The surface that this nanobody covered, on a bacterial PIN-like domain-containing protein, was mostly helical: a patch of aromatic and aliphatic side chains, along with aspartates and an arginine. Every structure and binding effect you will meet here was predicted by computation, and none was measured.

The target sequence was: MAKTVLFIDFENIQTIDLPTLKDSDVEIKIFVGESQQKIPFDLVRSAQEFGGSIEWVKIDGTGKNALDFHIAFYLGRLSAAAQRSASFIILSKDTGFDPLVRYVKRHHIACRRINSILELSKRGELLTLSNELVDKVMENLSKIHKNRRPRTRKTLHQHIHGLFQKKESEATINTLIDALFVQNKLAEENNKLIYHF

The starting nanobody was: EVQLVESGGGQVETGGSLRLSCQASGSLDDLLFVAWFRQRPGKEREFVATILIASDRTTYGSSVKGRFTISRDNAKSTVYLQMNSLKPEDTAVYYCYALQLGGESWGQGTQVTVSS

Predicted structure:
Amino acid sequence: MAKTVLFIDFENIQTIDLPTLKDSDVEIKIFVGESQQKIPFDLVRSAQEFGGSIEWVKIDGTGKNALDFHIAFYLGRLSAAAQRSASFIILSKDTGFDPLVRYVKRHHIACRRINSILELSKRGELLTLSNELVDKVMENLSKIHKNRRPRTRKTLHQHIHGLFQKKESEATINTLIDALFVQNKLAEENNKLIYHF
Amino acid sequence: EVQLVESGGGQVETGGSLRLSCQASGSLDDLLFVAWFRQRPGKEREFVATILIASDRTTYGSSVKGRFTISRDNAKSTVYLQMNSLKPEDTAVYYCYALQLGGESWGQGTQVTVSS
């Protein structure tokens, strides 16, 4: 399973909704610059819930670009250790990271810069969701003629619940259905489902 | 693995200048960054300066900021450290360091001695 490492440029992005990442398999490195004397208590409390999945890195900053080199250093070391099994995300509005991102991508390591934690939100996860449960739902529905498929979200939920023999939670099933919508495999018009497959 | 060869060390009087060179065995564009470290007598190795190759962004250790300048020449596959306003405290062995996505490399070091 690929490991995702999130580098947070706290000098640039100071409002971070960490709870949105609680159930993600993400390691987080939060880089704090020399000029940042205060960290919000709610952020610290939220970070404690991640345990060892969060590391705070204090930058002994003597230049505008000290953060860049700390991130580059961690990225180089972690990518060497993980080889091809890790992906890296830099949370920063500083486009000066884009050459670094391009360099890493040319060496076949997944890396991107995002401007907001919302890009890692539920929608972002849903866009890329691919697992055995999604595959099973897609295979099952594809075998059913369109005229006989569930016509509403509610009846689709009931169908999927039955497909998994009631072993999957309501939340899990809602996540699967949301993924089908976000991936444009489903649409809704006048409270009716439209199947794009 | 990239090989690094330092040169340009030597003896100089306080207030003088010296330029160190670090020649890489391959293209600098294959590297993530190049850095200079130094080891003063009786001390642990310490950071001096670095340049991020993709962006040319640079940063410096606090003890050398304003006096030292890191730069590069891609055509010669070489990174330089221009050292001005040298002090006896700058006496050290200076090491070139390169990081790439496949590993790291150190040079053999070059001695800089600043006499009073």

Numbering ran sequentially along each chain, without an antibody scheme. Each variant was built on and compared with the reference, meaning the best design so far.

We begin with L52F, in the binder's CDR2, where the leucine rested against target Phe69. With this substitution, the predicted association deteriorated sharply. No reliable binding arrangement emerged, so there were no new contacts to inspect, but a rigid, larger ring may have crowded Phe69.

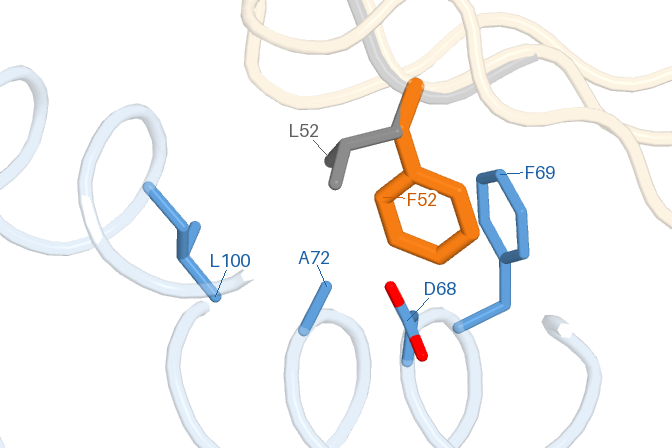
L52F overlaid on the reference pose, with the old side chain gray, the new one orange, and target Asp68, Phe69, Ala72 and Leu100 blue. Here and below, any dashes link polar atoms that lie close in one sampled model; the discussion ignores those that don't recur across predictions.

L32G/R57K changed two loops. Leu32 in CDR1 touched target Tyr103, while Arg57 in CDR2 lay against target Asn65, Asp68 and Gly96 and formed salt bridges with Asp68 and Asp94. Predicted affinity fell far below the reference. The complex was left uncertain, and the blame could not be divided between removing a hydrophobic side chain and reshaping a charged one.

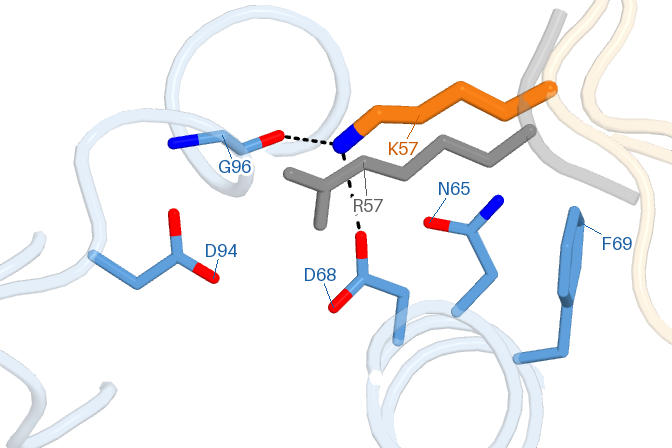
R57K beside target Asn65, Asp68, Asp94 and Gly96.

R57T replaced that same salt-bridging arginine on its own. By the model's reckoning, this variant was a much weaker binder. It found no dependable placement, plausibly because a short, neutral threonine could neither reach the target's aspartates nor balance their charge.

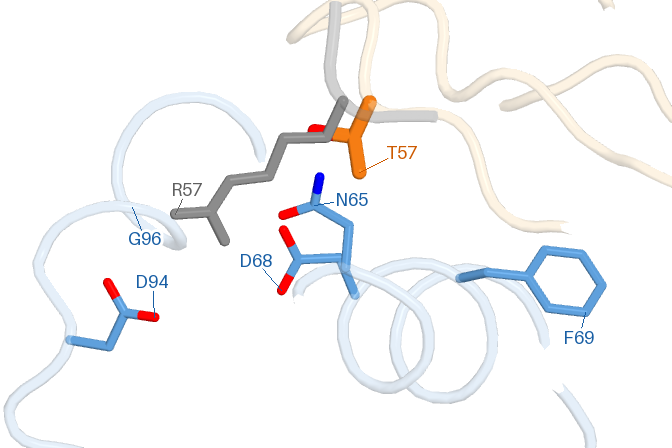
R57T with target Asp68, Asp94 and their neighbours.

T59A trimmed a CDR2 threonine that sat against target Ala66. Computed affinity improved, and this became the reference. Binder Ala59 touched both target Asn65 and Ala66, although binder Arg57 stopped packing against target Asp68. A smaller side chain may have let the loop settle closer to the helix.

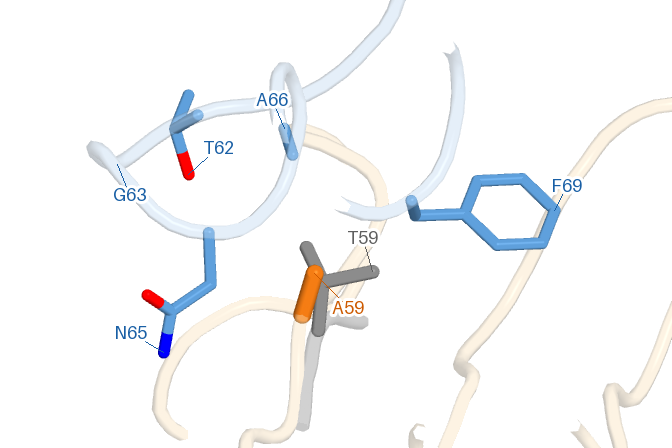
T59A near target Thr62, Asn65, Ala66 and Phe69.

F33A/L99Q altered Phe33 in CDR1, which contacted target Phe69, Ala72 and Phe73, and Leu99 in CDR3, which contacted target Phe73 and Gly76. Here, modelled binding suffered. Ala33 reached only Phe69, Gln99 kept the leucine's partners, and binder Gly102 gained a backbone hydrogen bond to target Ser79. Lost hydrophobic bulk was a likely cost, though the pair did not reveal each substitution's share.

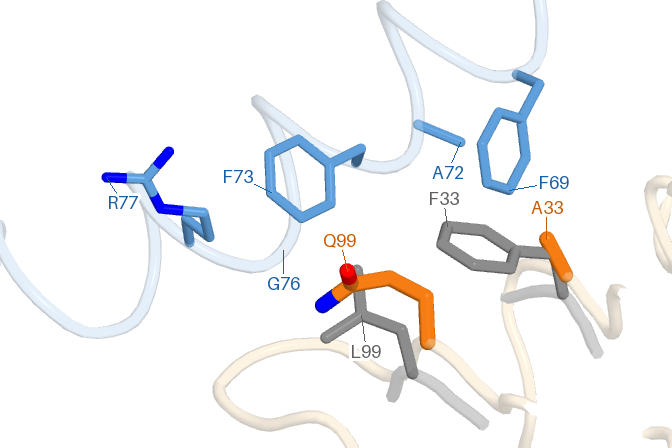
F33A/L99Q facing target Phe69, Ala72, Phe73 and Gly76.

F33D put an aspartate in place of the ring that lay on target Phe69, Ala72 and Phe73. With it, the predicted association deteriorated greatly. No convincing complex formed, probably because burying a charge among nonpolar groups strips away its water without offering a partner.

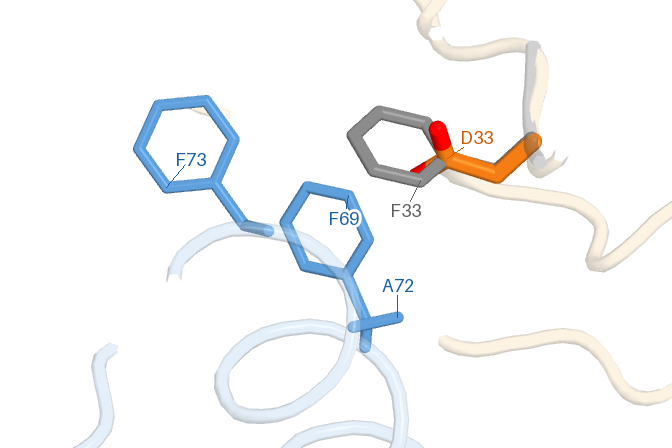
F33D superimposed on the reference pose, by target Phe69, Ala72 and Phe73.

D29Y/L32R changed two CDR1 residues: Asp29 only grazed target Tyr103, whereas Leu32 packed against it. Expected affinity was greatly diminished relative to the reference. The binder's position became uncertain, leaving no contacts to tell us which substitution mattered.

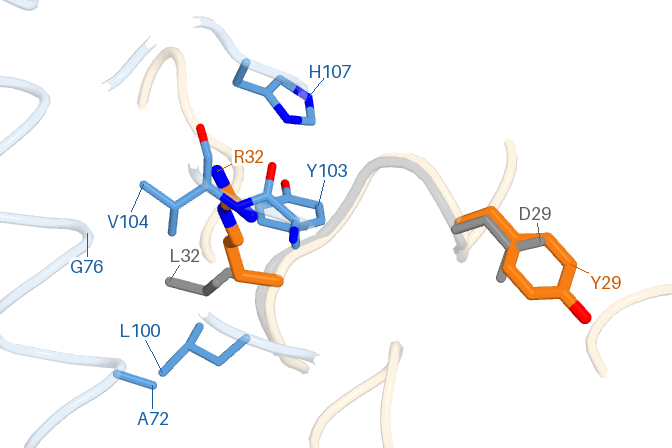
D29Y/L32R laid onto the reference pose, near target Leu100, Tyr103 and His107.

L32R then came alone, again replacing the leucine on target Tyr103. The model judged it a far weaker binder than the reference. It too lacked a trustworthy placement, so the arginine was enough to do the damage, presumably by bringing a long, charged group into nonpolar surroundings.

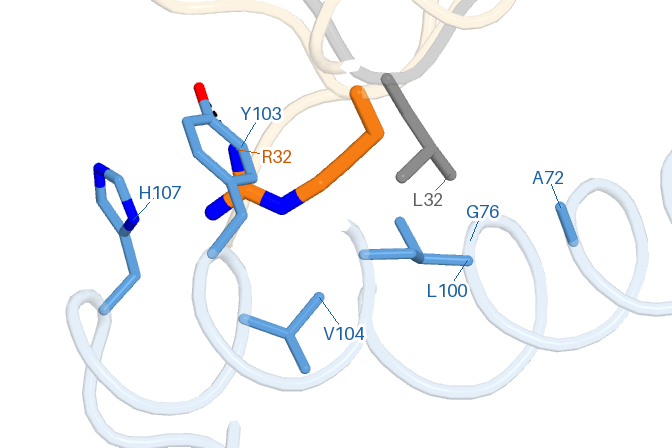
L32R among target Ala72, Leu100, Tyr103 and Val104.

F33A, now by itself, removed the ring contacting target Phe69, Ala72 and Phe73. Computed affinity worsened steeply. No clear arrangement remained, suggesting that alanine left the hydrophobic patch underfilled. The contacts did not establish why the loss had been milder alongside L99Q.

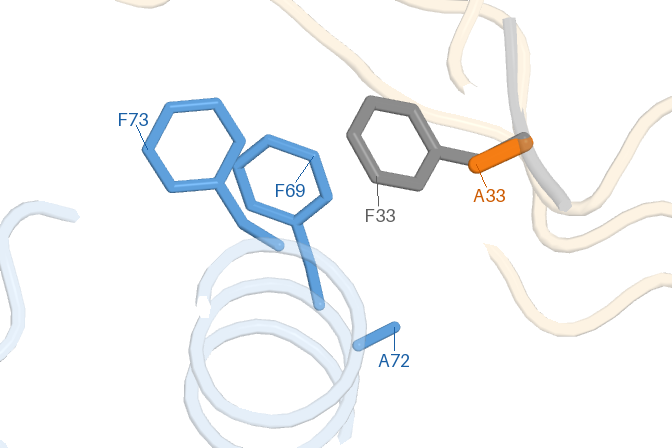
F33A overlaid on the reference pose, opposite target Phe69, Ala72 and Phe73.

F33M/A54F replaced that same ring on target Phe69, Ala72 and Phe73, together with CDR2's Ala54, which rested on target Pro99. In this case, predicted binding suffered. Met33 kept the ring's partners, and Phe54 reached target Leu100 as well as Pro99. However, binder Ser55 left Pro99, and binder Arg57 lost its salt bridge to target Asp94 and its contact with Gly96. The new ring may have displaced CDR2, but neither substitution was tested alone.

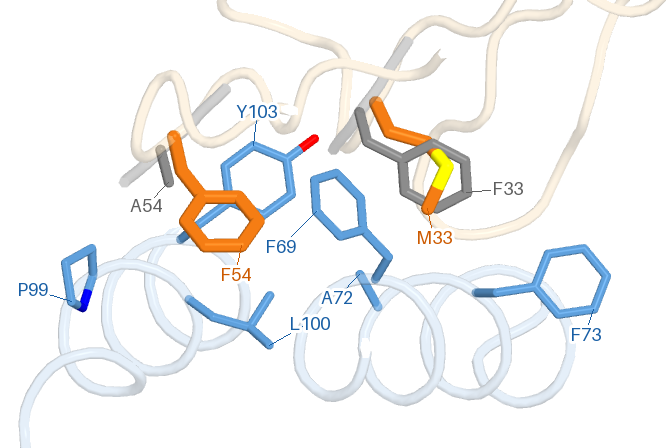
F33M/A54F with target Phe69, Ala72, Phe73, Pro99 and Leu100.

A59I enlarged the CDR2 alanine that touched target Asn65 and Ala66. With isoleucine, the modelled association deteriorated. Ile59 kept Asn65 but traded Ala66 for target Phe69. Elsewhere, binder Leu31 gained a backbone hydrogen bond to target Tyr103, and binder Arg57 lay against target Asp68 again. Added contacts were thus no guarantee, and like threonine, branched isoleucine may have been too bulky here.

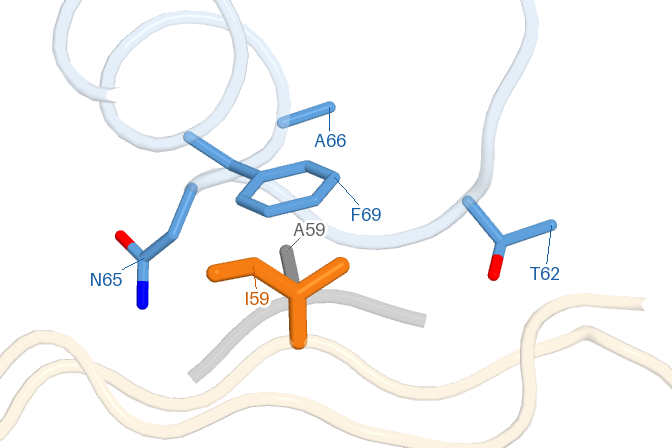
A59I alongside target Asn65, Ala66 and Phe69.

T58K/G102S changed Thr58 in CDR2, whose backbone hydrogen-bonded to target Asn65, and Gly102 in CDR3, which had no lasting contact with the target. Predicted affinity improved, making this the new reference. Lys58 kept the backbone bond, while Ser102 merely brushed target Ala80 and Arg84. The gains lay nearby: binder Arg57 packed against target Asp68, binder Leu99 reached target Arg77, and the backbone of binder Leu101 hydrogen-bonded to target Ser79. Serine, being less flexible than glycine, may have steadied CDR3, or lysine may have adjusted CDR2, so the credit stayed with the pair.

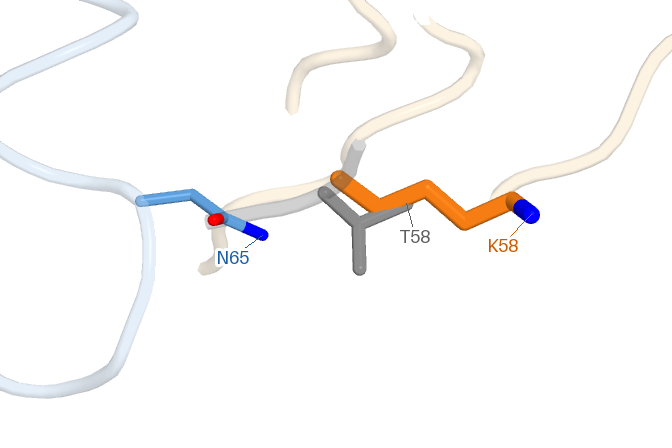
T58K next to target Asn65.

L32I swapped the CDR1 leucine on target Tyr103 for its isomer. By the model's reckoning, this variant was about as good a binder as the reference, and it was not carried forward. Ile32 still lay against Tyr103, suggesting that size and hydrophobicity mattered more here than where the side chain branched.

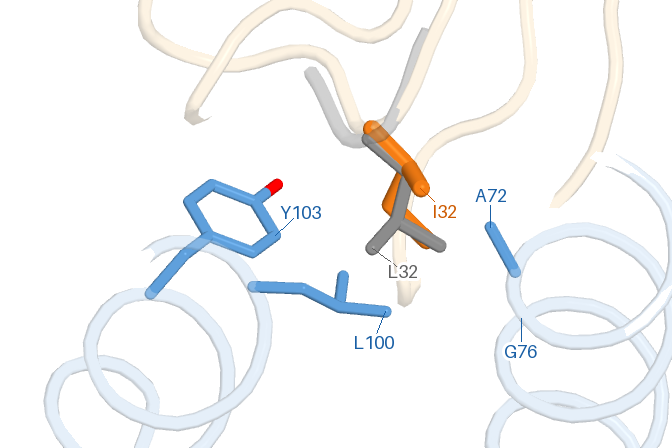
L32I near target Ala72, Gly76, Leu100 and Tyr103.

F33L put leucine in place of the CDR1 ring touching target Phe69, Ala72 and Phe73. Computed affinity improved, and the variant took over as the reference. Leu33 kept Phe69 and Ala72 but gave up Phe73, while binder Leu32 gained a backbone hydrogen bond to target Tyr103. Leucine may have supplied the nonpolar bulk that alanine lacked, in a more compact shape than phenylalanine or methionine, letting the neighbouring backbone approach.

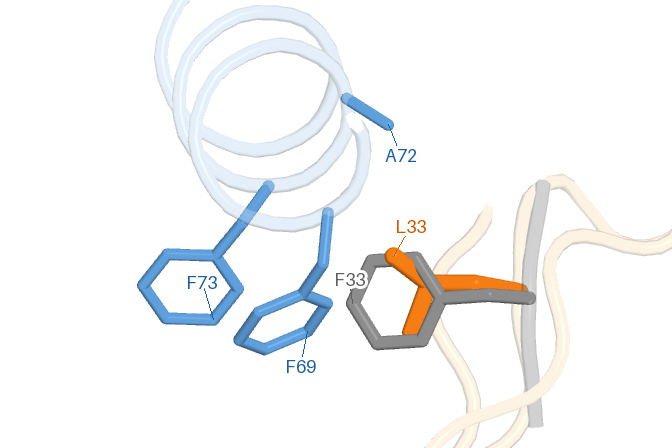
F33L facing target Phe69, Ala72 and Phe73.

L99I/S102G altered two CDR3 residues: Leu99 lay across target Phe73, Gly76 and Arg77, and Ser102 skimmed target Ala80 and Arg84. Here, predicted binding suffered badly. Ile99 retained only Phe73, and Gly102 grazed target Ser79 and Ala80. Binder Leu101 lost both its packing and its backbone hydrogen bond with Ser79, and binder Leu32 lost its backbone bond to target Tyr103. New hydrogen bonds from binder Arg57 to target Asn65 and the Gly96 backbone did not compensate. Isoleucine's branching close to the backbone, glycine's flexibility, or both may have unseated the loop.

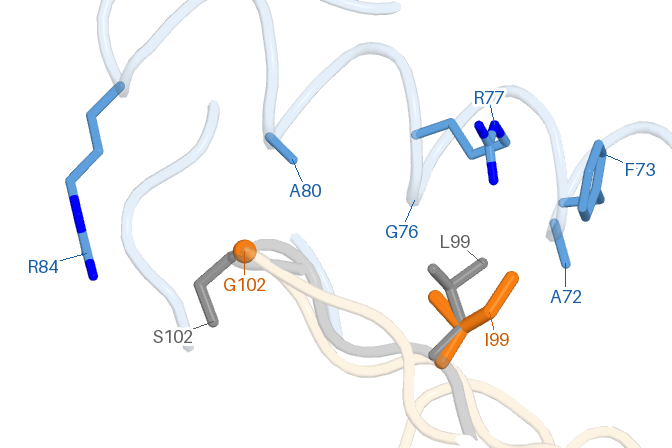
L99I/S102G with target Phe73, Gly76, Arg77, Ala80 and Arg84.

The best design overall carried F33L/T58K/T59A/G102S and was predicted to bind far better than the starting nanobody, with a confidently modelled interface.

Its sequence was: EVQLVESGGGQVETGGSLRLSCQASGSLDDLLLVAWFRQRPGKEREFVATILIASDRKAYGSSVKGRFTISRDNAKSTVYLQMNSLKPEDTAVYYCYALQLSGESWGQGTQVTVSS

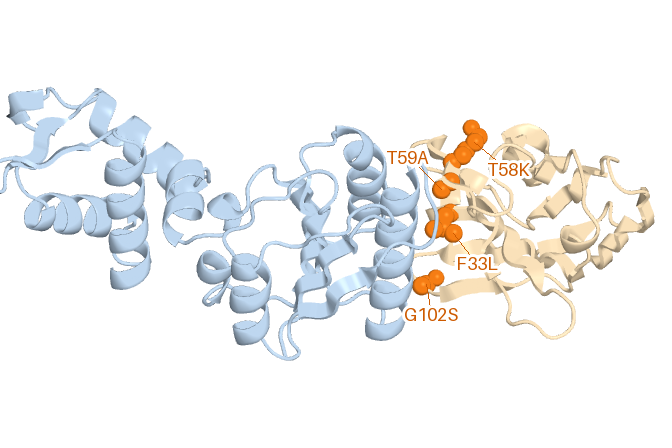
The whole final complex, with the target pale blue, the binder pale orange, and the side chains of F33L/T58K/T59A/G102S as orange spheres.

So what did this target want from a binder? The predictions favored a well-fitted hydrophobic centre. Leucines at binder positions 33 and 52 covered target Phe69, helped by binder Phe47 and Thr50, while binder Tyr97 and Leu99 covered target Phe73. Position 32 suited leucine or isoleucine against target Tyr103, and binder Leu101 lay among target Tyr103, Val104, His107 and Ile109.

Around that centre, the favored design matched charges, with binder Arg57 bridging target Asp68 and Asp94, and the untested binder Glu104 pairing with target Arg77. Backbone hydrogen bonds tied its loops to target Asn65, Ser79, Ala80 and Tyr103. The predictions also preferred a small alanine at binder position 59, and Lys58 with Ser102 as a pair.

They argued against arginine at binder position 32, aspartate or alanine at 33, a ring at 52, a short neutral residue at 57 and branched bulk at 59. A ring at 54 and replacements for Leu99 also fared poorly, though only tested with other substitutions. Throughout, predicted binding seemed to depend more on side chains that fitted their sites than on added bulk.